# Substitutions in a minibinder designed against hydrogenase maturation peptidase HycI

The starting design is a 66-residue minibinder that lays two helices against the hydrogenase maturation peptidase HycI from an unclassified Elusimicrobiota organism.

Target sequence: MDEEIKKEITPEGETVIVCIGSELRGDDGLGPYVGARLKAMGQAEGIRHKAMDQAQGLRREGEESKFEVINAFSVIENYLDKIISSKPRKLIIVDAAFFGGKPGEMKILPPDKLSSYKIVSTHSFPLEVLLGIIKEDLPDLKIVILGVQPENIDYKEGLSPDAKASAGEIIAFFNSL

Starting design: MSRRDRERERRRNARTAAEWLAKRLERAQASGNEELVEQLALLLRYMIKNGRIPVDPELFRLVRPR

Predicted complex (target, then binder):
Amino acid sequence: MDEEIKKEITPEGETVIVCIGSELRGDDGLGPYVGARLKAMGQAEGIRHKAMDQAQGLRREGEESKFEVINAFSVIENYLDKIISSKPRKLIIVDAAFFGGKPGEMKILPPDKLSSYKIVSTHSFPLEVLLGIIKEDLPDLKIVILGVQPENIDYKEGLSPDAKASAGEIIAFFNSL
Amino acid sequence: MSRRDRERERRRNARTAAEWLAKRLERAQASGNEELVEQLALLLRYMIKNGRIPVDPELFRLVRPR
């Protein structure tokens, strides 16, 4: 994974990761695939951390996970209250996007120029408008959009090999933190 | 959880989200934040049009263009 991408998706303060897409549409399922695995890792890590503190007699007040994960699927609008109420410093969107790259290629998409990409071709409502609503409550929020180029978004379940490999890189990166 | 149960939960969540957004729309109208009013109305109309929430006369009146 490109070092510039790693820098952009590194958590900063309170960070929320929102995964978007449809598991019924080929590589549009990449977001939910990542989201499910990140949520599972966070739950397992939280259990081990609590058990370790109790076994060692240590109590770290205020210790929380480095990021919160929301697996929004195709209904990110249902999570606007949760996102805004979390008061994050950084919001990371993981989604499939057509930006003229090769299948599985990753790109940081500028949040104010989303109309220049076919990101909304996999969703019926403009993500740019949703992000604008969030920024009204959180004007200092840093928004990072990680787009992954799909091979296809055909009506079928399962990621193509290139999309699955890129999802694995994203998951491994967040797991390494 | 069955597919029917998951769909029922999704609809409840969408209704709750729409109610939260409608309150924000009213607040934006009261404060004269016209751009936010337009954005919230767009989103609420989208949610109604795509069957994510039922048509509600009060919500419909709130999101109609003037």
């Amino acid at each position: 994974m490109d070092e510039e991408i790693k820098k952009e998706i590194t958590p900063e303060g309170e960070t929320v990761i929102v995964c978007i897409g449809s598991e019924l549409r080929g590589d549009d399922g990449l977001g939910p695939y990542v989201g499910a695995r990140l949520k599972a890792m966070g739950q397992a890590e939280g259990i081990r951390h609590k058990a370790m503190d109790q076994a060692q007699g240590l109590r770290r007040e205020g210790e929380e996970s480095k990021f919160e994960v929301i697996n929004a699927f195709s209904v990110i609008e249902n999570y606007l209250d949760k996102i805004i109420s979390s008061k994050p410093r950084k919001l990371i969107i993981v989604d499939a996007a057509f930006f003229g790259g090769k299948p599985g290629e990753m790109k940081i998409l500028p949040p104010d120029k989303l109309s220049s990409y076919k990101i909304v071709s996999t969703h019926s409502f403009p993500l740019e408008v949703l992000l604008g609503i969030i920024k009204e409550d959180l004007p200092d929020l840093k928004i990072v959009i990680l787009g992954v180029q799909p091979e296809n978004i055909d009506y079928k379940e399962g990621l193509s090999p290139d999309a699955k490999a890129s999802a694995g890189e994203i998951i491994a990166f967040f797991n390494s933190l | 959880m069955s597919r029917r149960d998951r769909e029922r939960e999704r609809r409840r969540n969408a209704r709750t989200a729409a109610e939260w957004l409608a309150k924000r729309l009213e607040r934006a109208q009261a404060s004269g934040n016209e751009e936010l009013v337009e954005q919230l109305a767009l989103l609420l109309r989208y949610m109604i049009k795509n069957g994510r929430i039922p048509v509600d006369p009060e919500l419909f009146r709130l999101v109609r263009p003037r």

On binder helix 1, Ala17 rests against target Asn78, Trp20 covers target Leu80, Asp81 and Ile84, and Arg24 forms a salt bridge with target Asp137. Helix 2 meets a largely hydrophobic target patch comprising Phe125, Val129, Leu130 and Ile133. From the loop beyond, Arg52 pairs with target Glu77.

All structures and effects on binding described here are computational predictions, not measurements. Each trial modifies the best design so far and is compared with it.

## Helix 2 and the following loop

In trial 1, L40I + R52K is predicted to bind worse. Leu40 originally contacts target Ile133, and Arg52 supplies the salt bridge to target Glu77. The variant cannot be placed reliably, so its contacts are unknown. Lysine keeps the charge but lacks arginine's broad hydrogen-bonding group, while isoleucine branches closer to the backbone; either could matter.

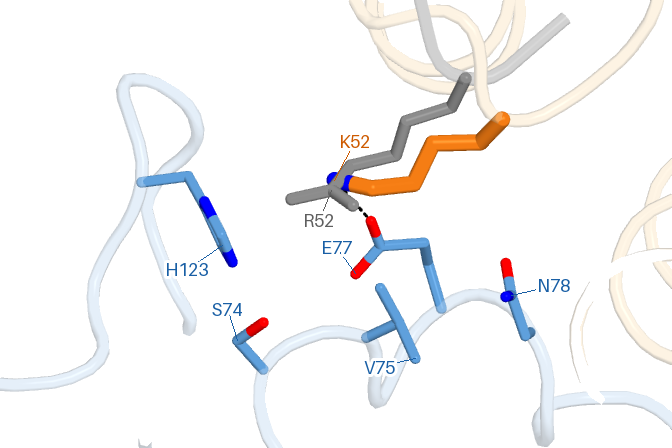
R52K near target Glu77 and His123, with the old side chain in gray, the new one in orange and target residues in blue. In every panel, a dashed line is a polar contact in that particular model; only those that persist from model to model count as bonds in the text.

L43F, in trial 2, is a far poorer predicted binder. Leu43 sits centrally on helix 2, among target Glu77, Phe125, Leu130 and Ile133. With phenylalanine, no dependable binding arrangement emerges. The rigid ring is probably too bulky for a space that leucine already fills. The starting design is retained.

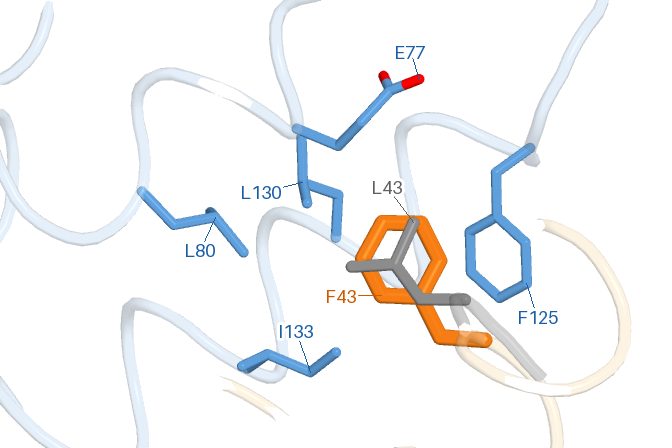
L43F among target Glu77, Leu80, Phe125, Leu130 and Ile133.

## Helix 1 beside target Asn78 and Tyr79

Trial 3 introduces R10Q, and predicted binding is greatly improved. Arg10 only grazes target Val75 and Asn78. Gln10 settles against target Val75 and Tyr79 and hydrogen-bonds to Asn78 and Tyr79, including a backbone bond with Asn78. Binder Asn13 also gains a hydrogen bond to Tyr79, although Trp20 loses its bond to target Asp81 and contact with Leu80. A shorter, neutral amide, able to donate and accept hydrogen bonds, seems to suit this site. R10Q is carried forward.

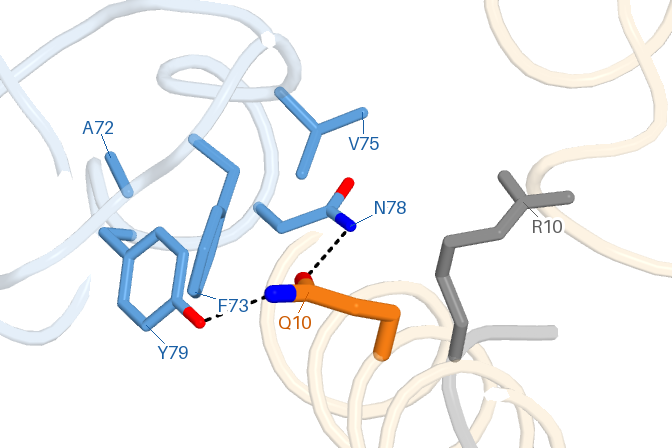
R10Q beside target Val75, Asn78 and Tyr79.

In trial 4, Q10L + L36K is predicted to impair binding severely. Leucine cannot make glutamine's side-chain hydrogen bonds and merely brushes target Val75 and Asn78. On helix 2, Lys36 retains little of Leu36's contact with target Glu136, despite the complementary charge. Both sites loosen, so neither substitution can be blamed alone.

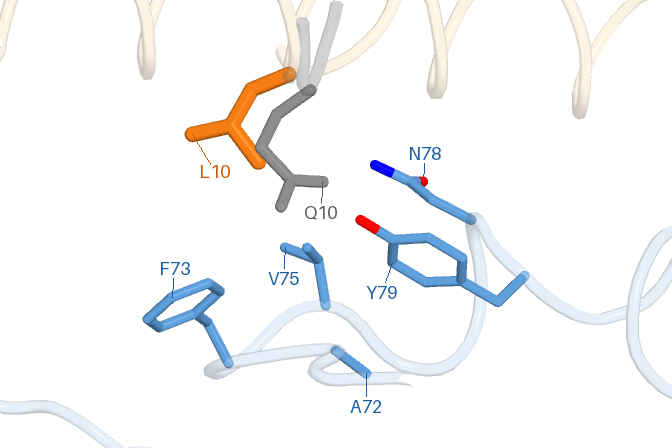
Q10L beside target Val75, Asn78 and Tyr79.

## The surfaces around target Glu77 and Glu136

M47V, in trial 5, is predicted to bind much worse. Met47 on helix 2 lies against target Glu77, and the valine variant has no convincing placement. Short, β-branched valine may lack the reach and flexibility of methionine, and it is less favorable in a helix.

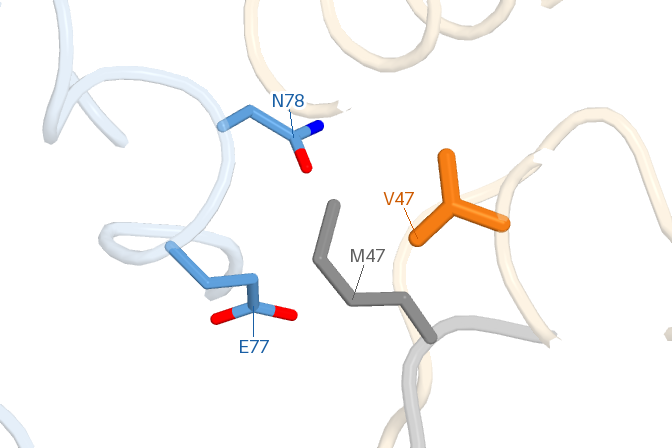
M47V near target Glu77 and Asn78, with the variant overlaid on the earlier design's pose.

With L36F in trial 6, predicted binding is essentially unchanged. Phe36 preserves the contact with target Glu136 and extends to Ile133. This position apparently has room for a ring, but the added contact brings no evident benefit, and Leu36 stays.

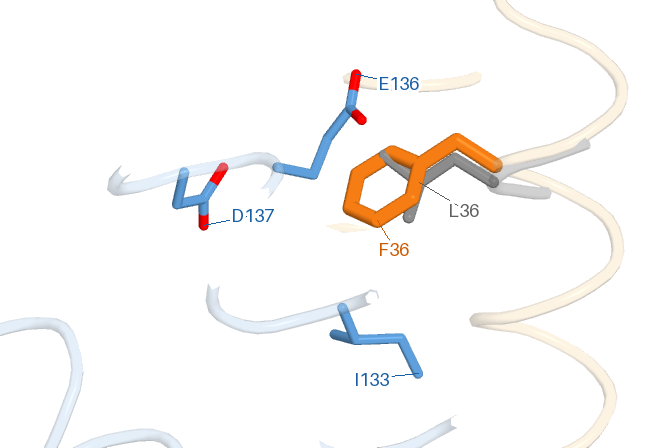
L36F beside target Ile133, Glu136 and Asp137.

Trial 7 tests R24I, which is expected to hurt binding badly. Arg24 on helix 1 both lies against target Asp137 and forms a salt bridge with it. Isoleucine offers neither the length nor the charge, and the complex is no longer modelled with confidence. The ion pair is plausibly an anchor for this end of the helix.

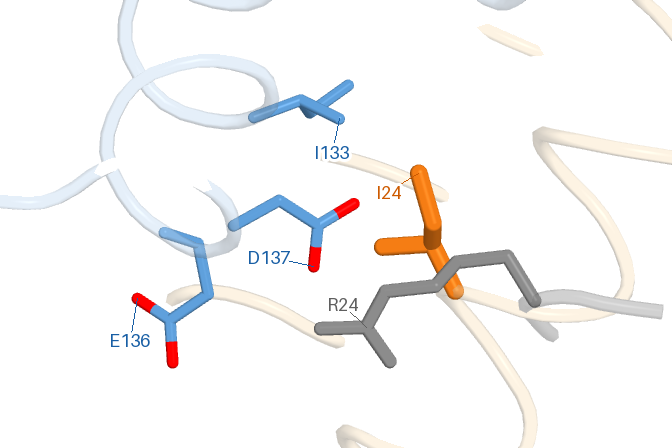
R24I near target Ile133, Glu136 and Asp137.

## Along helix 1

In trial 8, R3E + A17V sharply reduces predicted binding. Arg3 forms a salt bridge with target Glu157, whereas the like-charged Glu3 finds no stable partner. Val17 still touches target Asn78, as alanine does, but the hydrogen bonds from the Gln10 side chain to target Asn78 and Tyr79, and from Asn13 to Tyr79, disappear. Charge reversal, added bulk or both could be responsible.

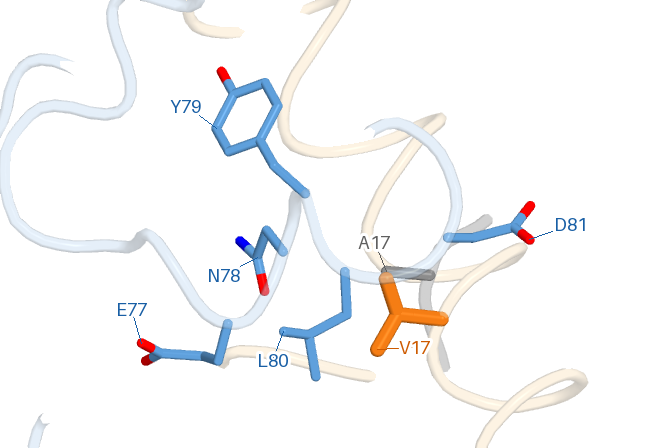
A17V beside target Asn78, Leu80 and Asp81.

R6K, in trial 9, is a poorer predicted binder. Arg6 pairs with target Glu23 and leans against Phe73, while Lys6 holds neither contact. The Gln10 and Asn13 hydrogen bonds lost in the previous trial vanish here too, although Trp20 recovers its original contacts. Positive charge alone appears insufficient: arginine's longer reach and flat guanidinium group may let it engage a carboxylate and an aromatic ring together.

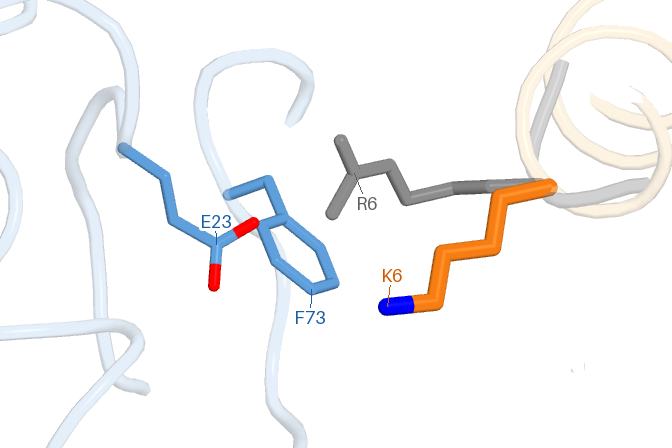
R6K beside target Glu23 and Phe73.

Trial 10 combines N13E + T16K and is predicted to bind better. Position 13 exchanges a hydrogen bond to target Tyr79 for contact with Asn78. Thr16 only skims target Asp81, and Lys16 has no persistent partner. Elsewhere, Trp20 regains its bond to target Asp81 and Leu36 reaches target Ile133, but Gln10 loses its side-chain hydrogen bonds.

These contacts do not clearly explain the gain. Glutamate and lysine favor helices more than the residues they replace and could pair with each other across one turn, perhaps steadying helix 1. Both substitutions are carried forward.

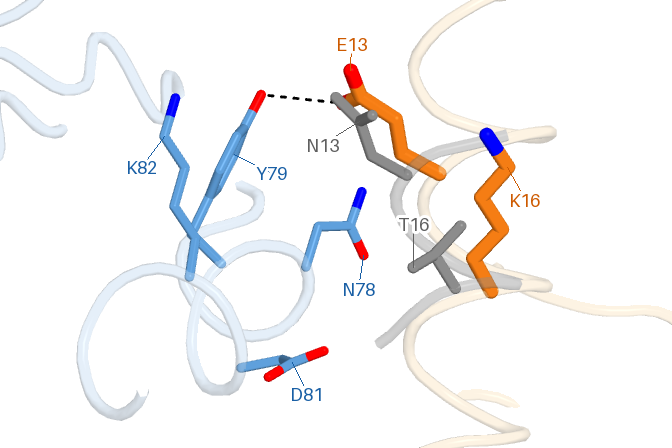
N13E + T16K near target Asn78, Tyr79, Asp81 and Lys82.

In trial 11, W20L + L40I is predicted to improve binding. Leu20 keeps tryptophan's contacts with target Asp81 and Ile84 without the hydrogen bond, and Ile40 touches target Ile133 as leucine does. Gln10 gains contact with target Tyr79, and Glu13 with Tyr79 and Lys82, while binder Asn33 loses a hydrogen bond to target Glu136.

A smaller residue at position 20 may let helix 1 seat more closely, though the pair is not separated. Both substitutions are kept. That Ile40 is acceptable here suggests R52K as the likelier problem in trial 1, albeit in a different background.

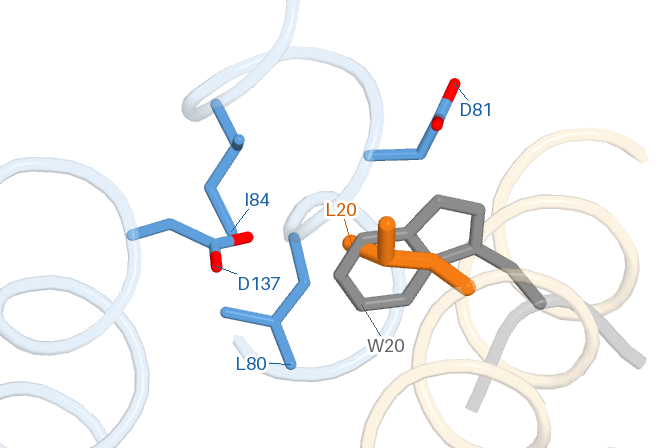
W20L beside target Leu80, Asp81 and Ile84.

A17V alone, in trial 12, is predicted to bind far worse. Valine maintains contact with target Asn78, but Gln10 and Glu13 lose their newly gained contacts with target Tyr79 and Lys82. Helix 2 picks up contacts around target Ile133 and Glu136, which do not compensate. The extra methyl groups probably wedge helix 1 away from the target, and may also account for much of the loss in trial 8.

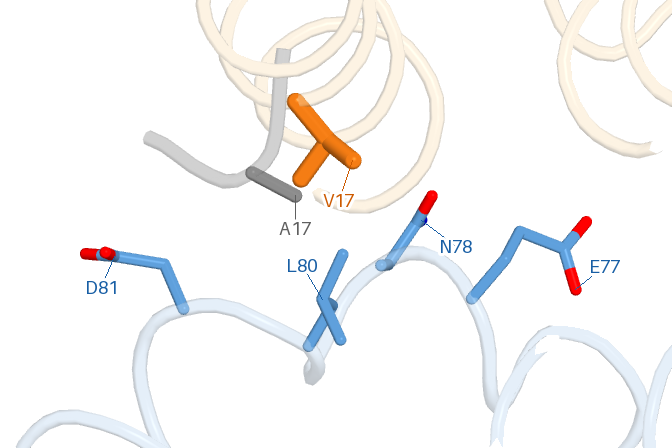
A17V beside target Glu77, Asn78, Leu80 and Asp81.

## Contacts across both helices and the loop

For A14G + Q39E in trial 13, predicted binding is about the same. Removing the Ala14 methyl group leaves helix 1 with little contact to target Asn78 at that point. On helix 2, Glu39 lies against target Val129 as glutamine does, presumably through the carbon chain they share. Neither is adopted.

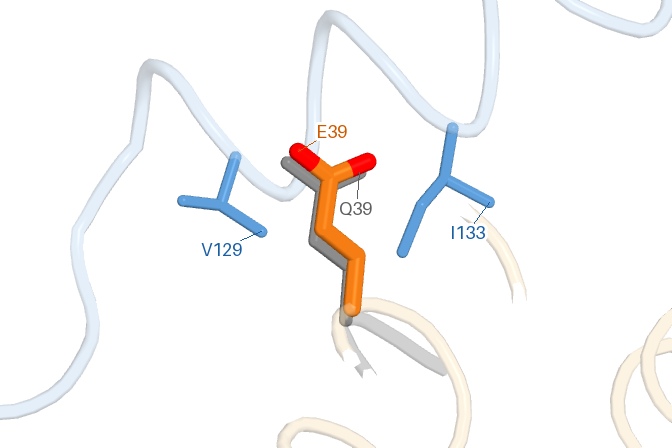
Q39E beside target Val129 and Ile133.

In trial 14, A14G + R27E also leaves predicted binding unchanged. Gly14 again largely relinquishes target Asn78, and Glu27 loses the salt bridge that Arg27 makes with target Asp137. Binder Glu9, Met47 and Arg52 gain contacts with target Tyr79, Asn78 and Glu77, respectively. Arg27 thus seems more dispensable than Arg24, although they share a partner. The pair is not retained.

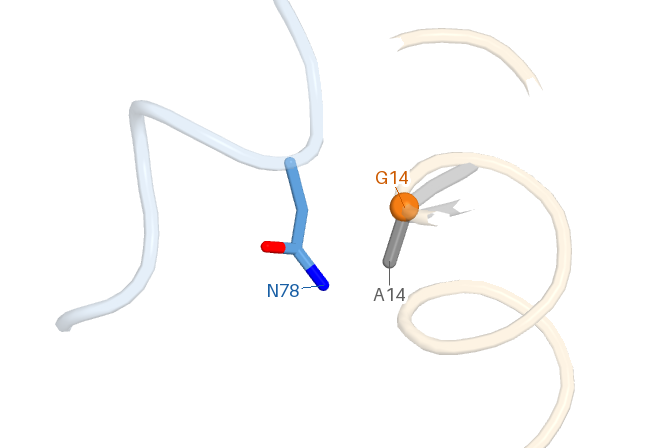
A14G beside target Asn78.

Y46W + M47E, in trial 15, is expected to hurt binding greatly. Tyr46 on helix 2 spans target Glu77, Ser124 and Phe125, with Met47 also against Glu77. The variant yields no trustworthy complex. The larger indole may fit poorly, and Glu47 would bring a negative charge beside the target's carboxylate, but their effects cannot be disentangled.

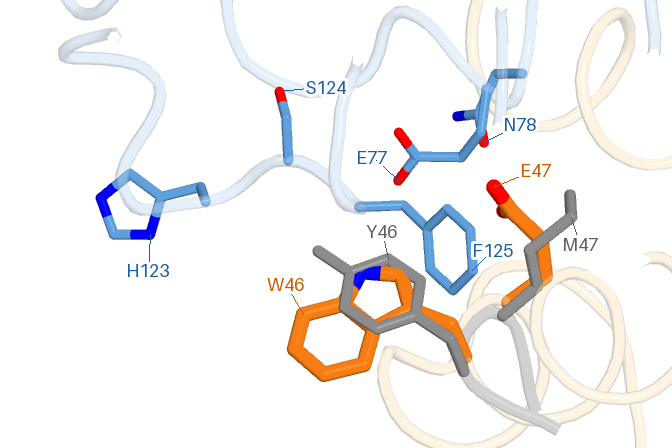
Y46W + M47E near target Glu77, Ser124 and Phe125, with the variant overlaid on the earlier design's pose.

Trial 16 isolates A14G, with no appreciable change in predicted binding. Contact with target Asn78 again fades, while Arg52 moves against target Glu77 and Leu43 withdraws from it. The methyl group appears to contribute little, making it unlikely that A14G masks a substantial effect in trials 13 and 14. Ala14 stays.

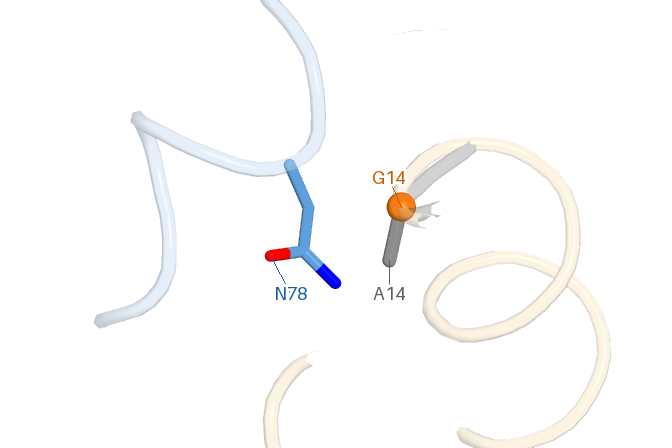
A14G and the neighboring target Asn78.

In trial 17, L42A + R52H is predicted to bind about equally well. Position 42 on helix 2 is marginal to target Phe125 with either side chain. His52 replaces the salt bridge to target Glu77 with a hydrogen bond and close contact, giving up target Val75, and Gln10 loses its backbone bond with target Asn78. A planar hydrogen-bond donor may therefore suffice at position 52. The best design so far is unchanged.

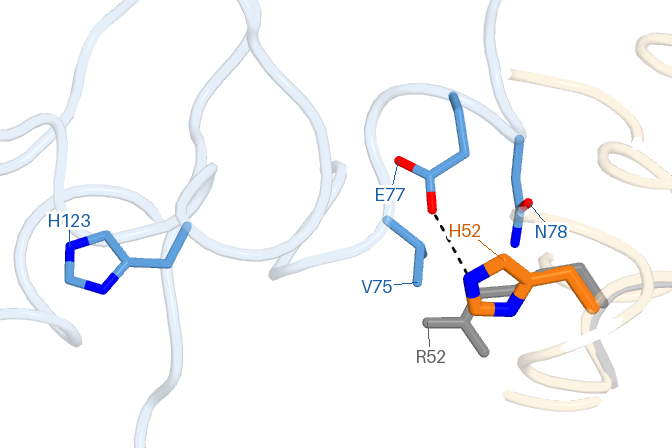
R52H beside target Val75, Glu77 and His123.

E26K + Q39E, in trial 18, is neutral for predicted binding. Position 26 on helix 1 has no lasting target contact with either charge. Glu39 keeps target Val129 and also reaches Ile133, without evident benefit. Neither substitution is carried forward.

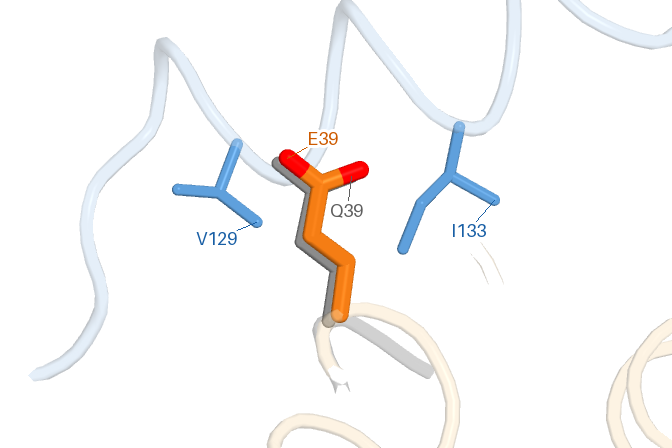
Q39E near target Val129 and Ile133.

## The interface as a whole

The best design overall comes from trial 11 and carries R10Q + N13E + T16K + W20L + L40I. It is predicted to bind far better than the starting design, with a confidently modelled interface in which Lys16 also contacts target Asp81.

Final design: MSRRDREREQRREARKAAELLAKRLERAQASGNEELVEQIALLLRYMIKNGRIPVDPELFRLVRPR

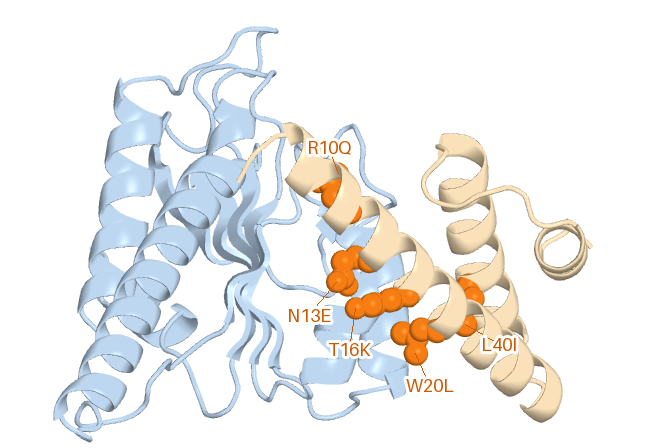
The final complex, with the target in pale blue, the binder in pale orange and side chains that differ from the start as orange spheres.

The predictions favor a helix 1 seated closely along target Asn78 and Tyr79, with glutamine at binder position 10 and small alanine at 17. Glu13 with Lys16, and Leu20 with Ile40, are favored as pairs. Arginines secure this helix at either end: Arg6 against target Glu23 and Phe73, and Arg24 against target Asp137.

On helix 2, the predictions favor leucine at 43 in the hydrophobic patch and methionine at 47 beside target Glu77. Tyr46 is worth preserving, although it is changed only in combination. Position 52 appears to need a hydrogen-bond donor for Glu77, either arginine or histidine.

Positions 14, 26, 27, 36, 39 and 42 tolerate some change without predicted gain. The predictions argue against extra bulk at 17 or 43, valine at 47, lysine at 6 and isoleucine at 24. Less certainly, because they are tested only in pairs, they also disfavor leucine at 10, lysine at 36 or 52, and an acidic residue at 47.